# Substitutions in a minibinder against AcuB

Target, the acetoin utilization protein AcuB from Bacillota: MKVKHIMRSRVIAVKPQEEVSTALKIMNENRINGTPVVDDNNKLLGIVVKADIYRFLIAPGHYESCPVDWVMTKDVVTAHPEEDLITAARRLREKMSLHFLW

Starting binder, 81 residues: DSKALFLVTPSGRAYLLEFYRDDDEPYVTIYEFEEDGIYAIAELPVSEVLDISEEEIEKLSPDEALLVRAIKIIIPPEENQ

Modelled complex:
Amino acid sequence: MKVKHIMRSRVIAVKPQEEVSTALKIMNENRINGTPVVDDNNKLLGIVVKADIYRFLIAPGHYESCPVDWVMTKDVVTAHPEEDLITAARRLREKMSLHFLW
Amino acid sequence: DSKALFLVTPSGRAYLLEFYRDDDEPYVTIYEFEEDGIYAIAELPVSEVLDISEEEIEKLSPDEALLVRAIKIIIPPEENQ
């Protein structure tokens, strides 16, 4: 077994204007903790995860009917070909140290 | 907040690495972006990726090797020798 676990399952991504409730439904039905947020051309805009949604819903004025755009993570680091990998990974690692520990 | 890296490999394929914690353990989900859709192709504890040796990495496809190396750089083993 070269890789411990590989599954290939189609993900239903969400659009930024779709409701938080829709994103939660997709995540619950597929037993996943997050899903990509894409535009009409399937271009990646961000990512939304359950933990962020639940945290979002605690604040007054934040409802499940609010758009995913309000809760999604938009700061996605992009890495180009392999010579850029170290630089891109270092940028993400530095951001993770500040936020990953929350 | 979640953390994510979007990666385009030399083959032109696009992947999204999503990192999150569950019970203080880091996990990574790997998505592959294809013309016909987006697929979750792996979800595993980062510790299992870190256990993949260089010999094993050399036997992986170029894209797989790149993904494993990226994860190791982002969340390296805790030890510094």
């Amino acid at each position: 077994m070269k890789v411990k676990h590989i599954m290939r399952s189609r993900v239903i991504a969400v659009k930024p204007q779709e409701e938080v409730s829709t994103a939660l439904k997709i995540m619950n039905e597929n037993r996943i903790n997050g899903t990509p947020v894409v535009d009409d051309n399937n271009k990646l805009l961000g990512i939304v995860v359950k933990a962020d949604i639940y945290r979002f819903l605690i604040a007054p004025g934040h409802y499940e009917s609010c758009p995913v755009d309000w809760v999604m993570t938009k700061d996605v680091v992009t890495a180009h070909p392999e010579e850029d990998l170290i630089t891109a990974a270092r940028r993400l690692r530095e951001k993770m140290s500040l936020h990953f520990l929350w | 907040d979640s953390k994510a890296l979007f990666l385009v490999t030399p083959s032109g394929r696009a992947y999204l690495l999503e990192f999150y914690r569950d019970d203080d353990e880091p996990y990574v989900t790997i998505y592959e972006f294809e013309e016909d859709g987006i697929y979750a192709i792996a979800e595993l504890p980062v510790s299992e990726v870190l256990d993949i040796s260089e010999e094993e990495i050399e036997k992986l496809s170029p894209d797989e090797a790149l993904l494993v190396r990226a994860i190791k750089i982002i969340i390296p083993p805790e030890e510094n020798q």

The binder's first strand pairs with the backbone of target V77 and A79, and its fourth with target M7, S9 and V11. The strands between cover target P36 and L44, while its third helix lies against target L85, I86 and A89.

All structures and outcomes are computed, and none is experimentally confirmed. Each design modifies the reference, the best binder so far. Residues belong to the binder unless marked as the target's.

## E35D+E78D

What comes of shortening two loop glutamates that have no lasting target contact?

Result: Predicted affinity holds level, and the reference stays. Neither aspartate engages the target, which probably explains the indifference.

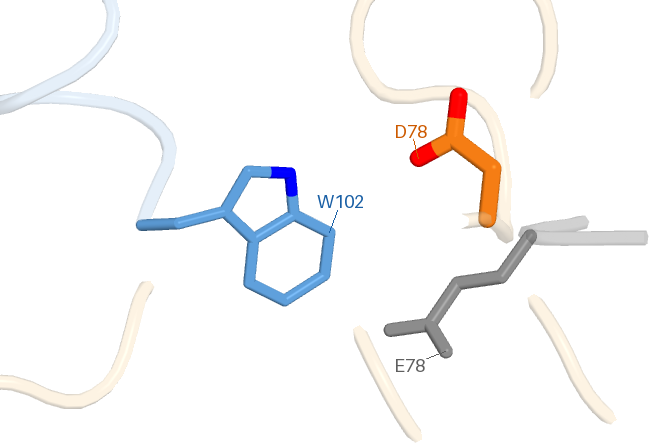
E78D near target W102, with the old side chain gray, the new orange and target residues blue. Here and below, any dashes link polar atoms that lie close in one sampled model; the text follows the consensus of the predictions, so the two can differ.

## D1E+V8L+A40V

D1 grazes target H99, while V8 and A40 make backbone hydrogen bonds to target A79 and S9. Do larger side chains matter?

Result: The calculation has no preference, so the reference stays. Both bonds persist, and L8 reaches target H80 and P81 and V40 target V11, without evident benefit.

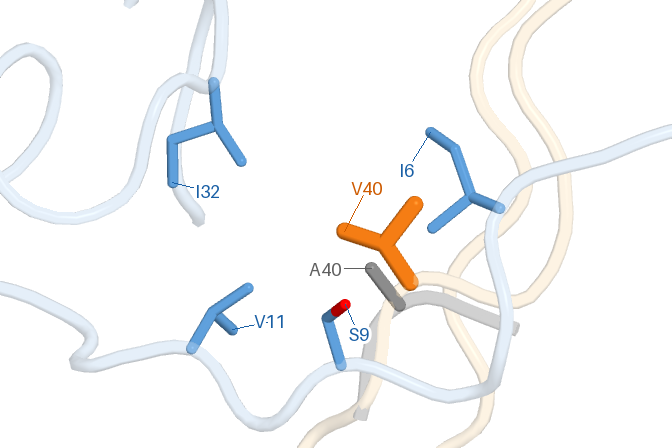
A40V beside target I6, S9, V11 and I32.

## Y20R+I41N

Y20 hydrogen-bonds to target N33, and I41 pairs with the backbone of target M7. How do more polar strand residues fare?

Result: Predicted affinity is about unchanged, as is the choice of reference. R20 only brushes target N33, but a new bond from N41 to target R8 may offset the losses.

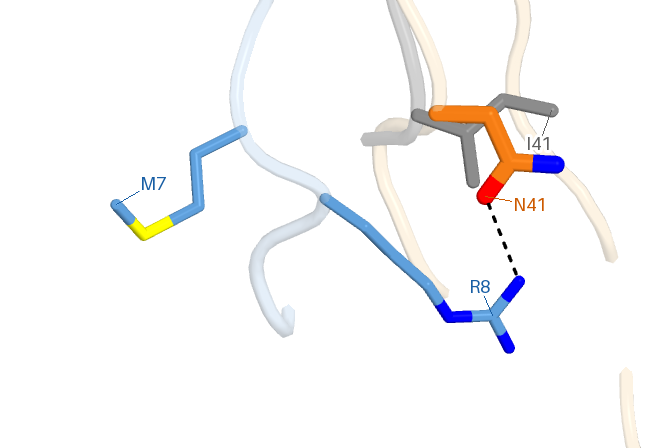
I41N beside target M7 and R8.

## Y20L+A40H+E48W

Y20 bonds to target N33, A40 pairs with target S9, and E48 in the first helix forms a salt bridge with target K4. What if all three change?

Result: Predicted affinity rises, making this the reference. L20 rests on target N33 and V49, W48 meets target V3, H40 keeps the backbone bond, and Y27 now bonds to target N33. Added nonpolar contact may help, though no substitution is tested alone.

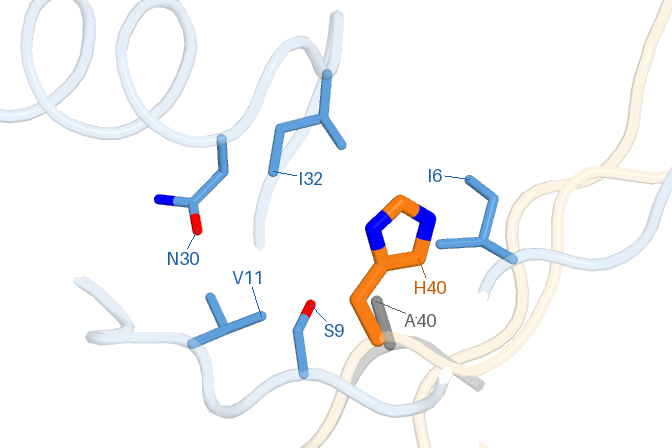
A40H among target I6, S9, V11, N30 and I32.

## A4M+L7I+S47I

In the first strand, A4 fits against target I47 and V76, and L7 against target L85, while S47 has no steady partner. What do these hydrophobic replacements do?

Result: The calculation strongly disfavors them and yields no reliable pose. Methionine might crowd the strand pairing, but there are no contacts to confirm this.

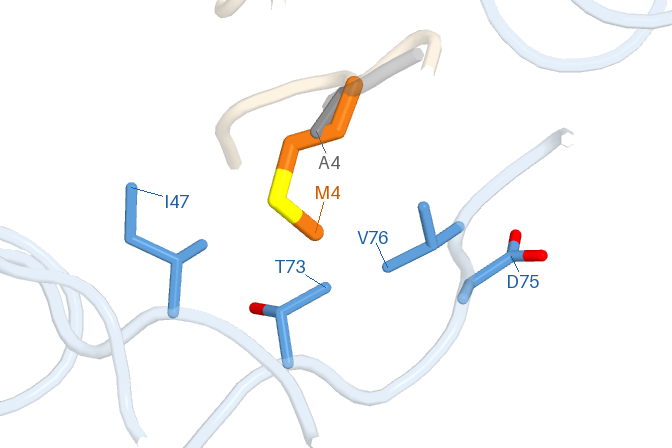
A4M near target I47, T73, D75 and V76.

## I41V+A70L

I41 lies against target R8, and A70 in the third helix against target L85. What follows from trimming one and enlarging the other?

Result: Predicted affinity rises sharply, and both substitutions are kept. V41 still touches target R8, while L70 spans target L85, I86 and A89, plausibly filling out a hydrophobic contact between helices. S2 also gains a backbone bond to target K95.

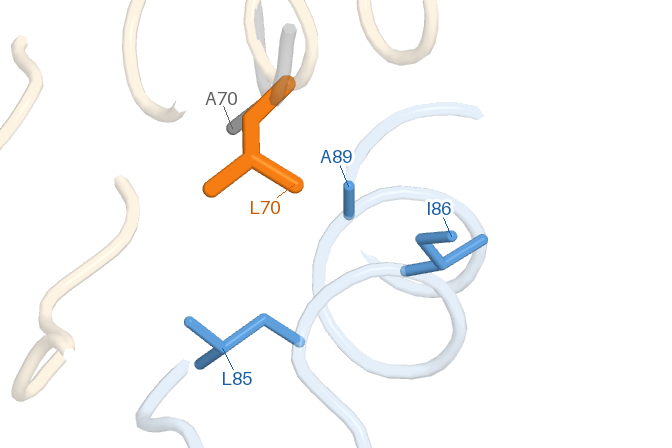
A70L beside target L85, I86 and A89.

## L20Y+G37V

L20 contacts target N33 and V49, and G37 in the fourth strand skims target R10 and N42. How is extra bulk received?

Result: Predicted affinity falls steeply. Y20 bonds to target N33 and V37 meets target R10, but Y27 and D36 lose their bonds to those residues. The new side chains may displace useful interactions.

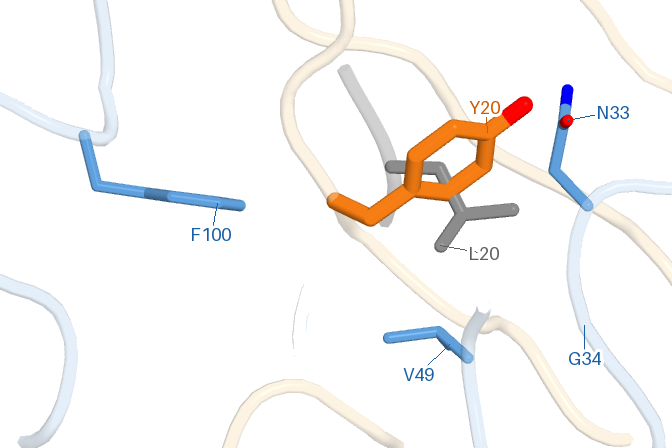
L20Y near target N33, G34, V49 and F100.

## D1R+L20I+I38V

D1 touches target S97, L20 touches target N33 and V49, and I38 pairs with target V11. What does a charge reversal do alongside two conservative changes?

Result: This design is heavily disfavored by the calculation. V38 keeps the pairing, but R1 approaches the similarly charged target R55, and I20 loses contact. Repulsion and lost packing could both contribute.

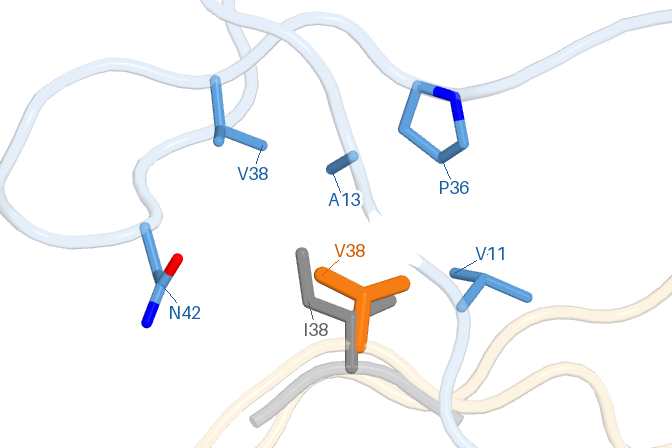
I38V among target V11, A13, P36, V38 and N42.

## K3N+Y27L+L50Y

K3 leans on target F100, Y27 bonds to target N33, and L50 meets target W102. What happens when they are replaced?

Result: Predicted affinity falls. All three contacts fade or vanish, a likely cause, and leucine has no hydroxyl to hydrogen-bond as tyrosine can.

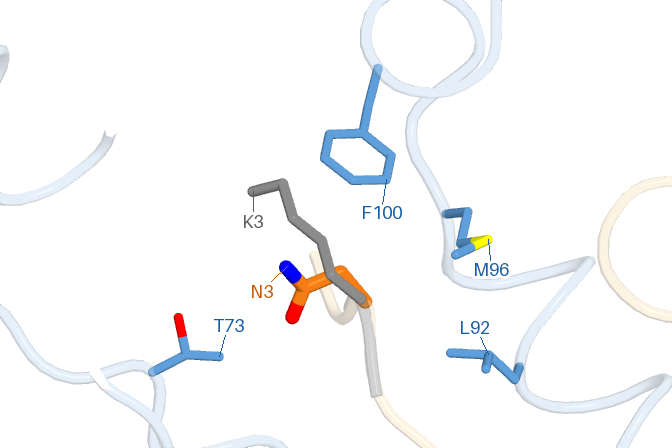
K3N near target T73, L92, M96 and F100.

## E18W+I38V

E18 in the second strand lies on target I47, and I38 pairs with target V11. How do tryptophan and valine compare?

Result: The calculation favors the pair, which joins the reference. W18 covers target G34, T35, I47 and V49, a largely nonpolar patch that probably suits a ring better than a charge. V38 adds contact with target V11, A13 and N42, so credit may be shared.

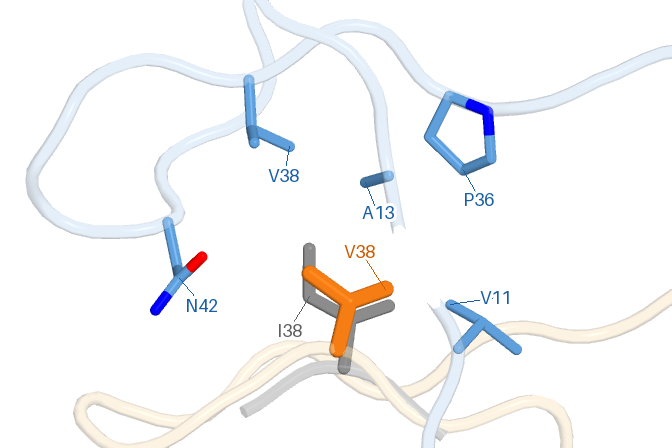
I38V beside target V11, A13 and N42.

## F19R+V41S

F19 sits on target L92 and M96, while V41 pairs with target M7 and touches target R8. What is the effect of making both polar?

Result: A large fall in predicted affinity follows. R19 shifts to target W102, and S41 hardly reaches its partners. Since polar N41 is tolerated in an earlier design, losing the phenylalanine's hydrophobic packing seems the likelier cause.

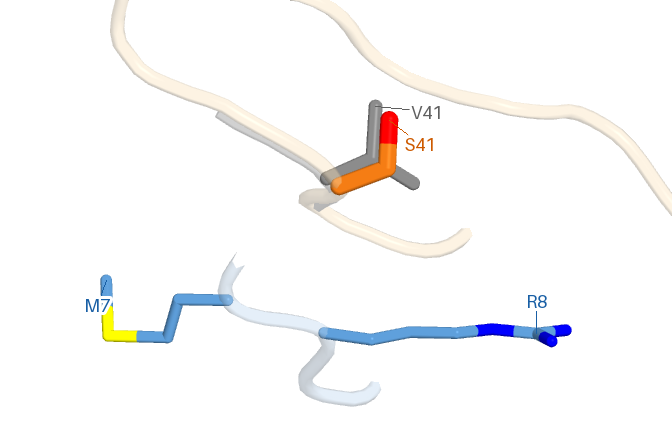
V41S beside target M7 and R8.

## S2L+P26M

S2 bonds to target D75 and touches target K95, and P26 rests on target L101. What do longer, nonpolar side chains bring?

Result: Predicted affinity falls far below the reference. L2 moves to target I47, V49 and T73, and M26 to target M96 and F100, while R21 loses its bond to target F100. The rearrangement apparently costs more than it returns.

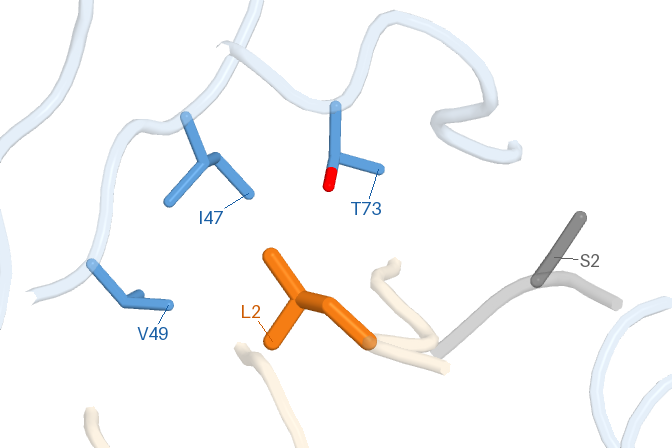
S2L near target I47, V49 and T73, with the old binder overlaid on the new pose.

## G37L+V46A

G37 lightly touches target R10 and N42, and V46 grazes target L101. What if the first grows and the second shrinks?

Result: The calculation disfavors this. L37 engages target R10 and N42 and A46 brushes target W102, but W18 loses target T35 and F33 loses target V38. As with valine, a side chain at 37 may disturb other contacts.

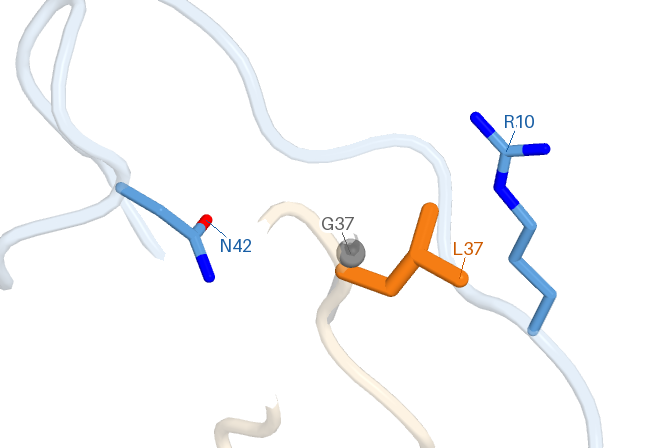
G37L beside target R10 and N42.

## W18G+H40A

W18 covers the patch around target I47, and H40 pairs with target S9. How does the binder respond to losing both rings?

Result: Its predicted affinity falls. A40 retains the backbone bond, whereas G18 scarcely reaches target I47, suggesting that the tryptophan is missed.

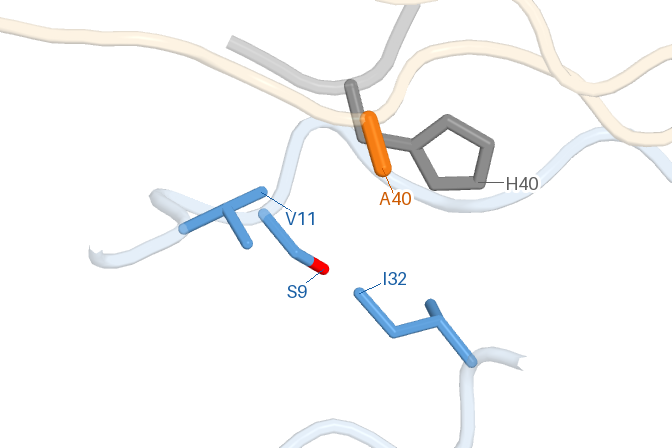
H40A beside target S9, V11 and I32.

## F33L+P45D

F33 in the third strand covers target P36, V38 and L44, and P45 touches target M1. What changes with leucine and aspartate?

Result: The design is disfavored by the calculation. L33 retains only target L44, and D45 merely skims target K2, so reduced hydrophobic coverage is a plausible reason.

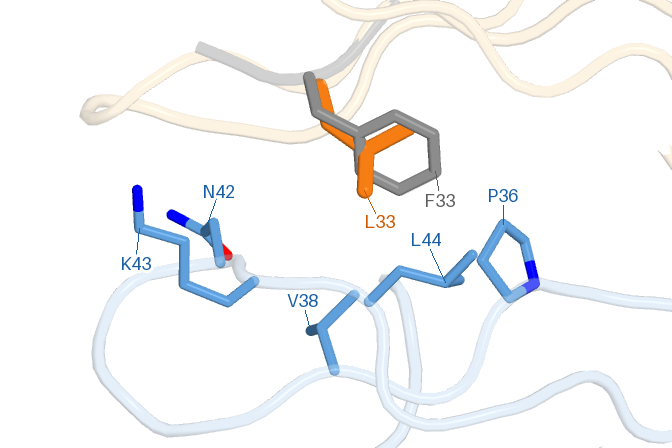
F33L near target P36, V38 and L44.

## F6S+Y31W

F6 touches target L44 and T78 and pairs with target V77 and A79, while Y31 lies on target V11 and P36. What comes of removing one ring and enlarging the other?

Result: Predicted affinity rises, giving a new reference. S6 preserves the pairing and the contact with target T78, and W31 extends to target I32. The broader ring may improve packing, though the two effects cannot be separated.

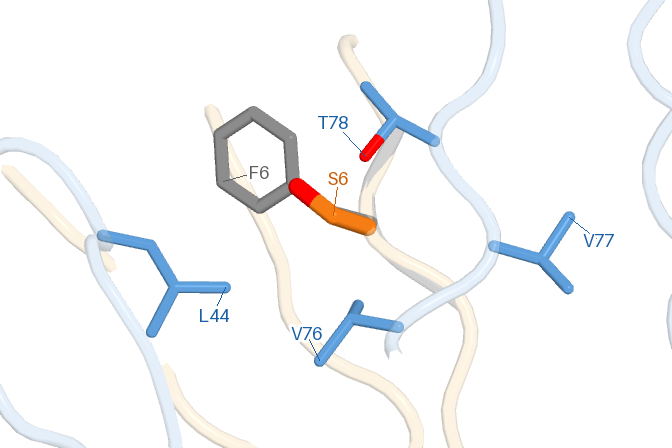
F6S beside target L44, V76, V77 and T78.

## What does this target want from a binder?

The best design overall: DSKALSLVTPSGRAYLLWFLRDDDEPYVTIWEFEEDGVYHVAELPVSWVLDISEEEIEKLSPDEALLVRLIKIIIPPEENQ

It carries F6S+E18W+Y20L+Y31W+I38V+A40H+I41V+E48W+A70L, and its predicted affinity is far above that of the starting binder.

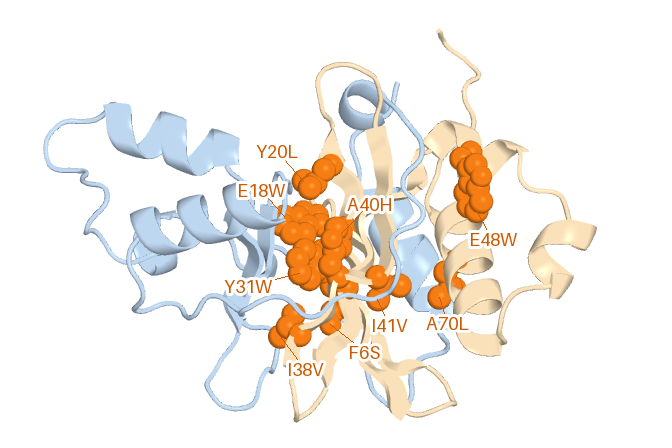
The final complex, with the target pale blue, the binder pale orange and substituted side chains as orange spheres.

The predictions favor backbone pairing along two strands: binder positions 4 and 6 with target V77 and A79, and positions 38 and 40 with target V11 and S9. Small side chains suffice at 4 and 6. Between these strands, they favor large aromatics at 18, 31 and 33, over target I47, V49, P36 and L44. Hydrophobic F19 and L70 suit the target's helical surface from L85 to L92.

The favored design also keeps leucine at 20 and polar partners where the target offers them: S2 for target D75, Y27 for target N33, and E32 and E34 for target R8.

Because substitutions come in groups, the cautions are tentative. The predictions lean against bulk at 2, 4 and 37, positive charge at 1 and 19, and removing the rings at 18, 27 and 33.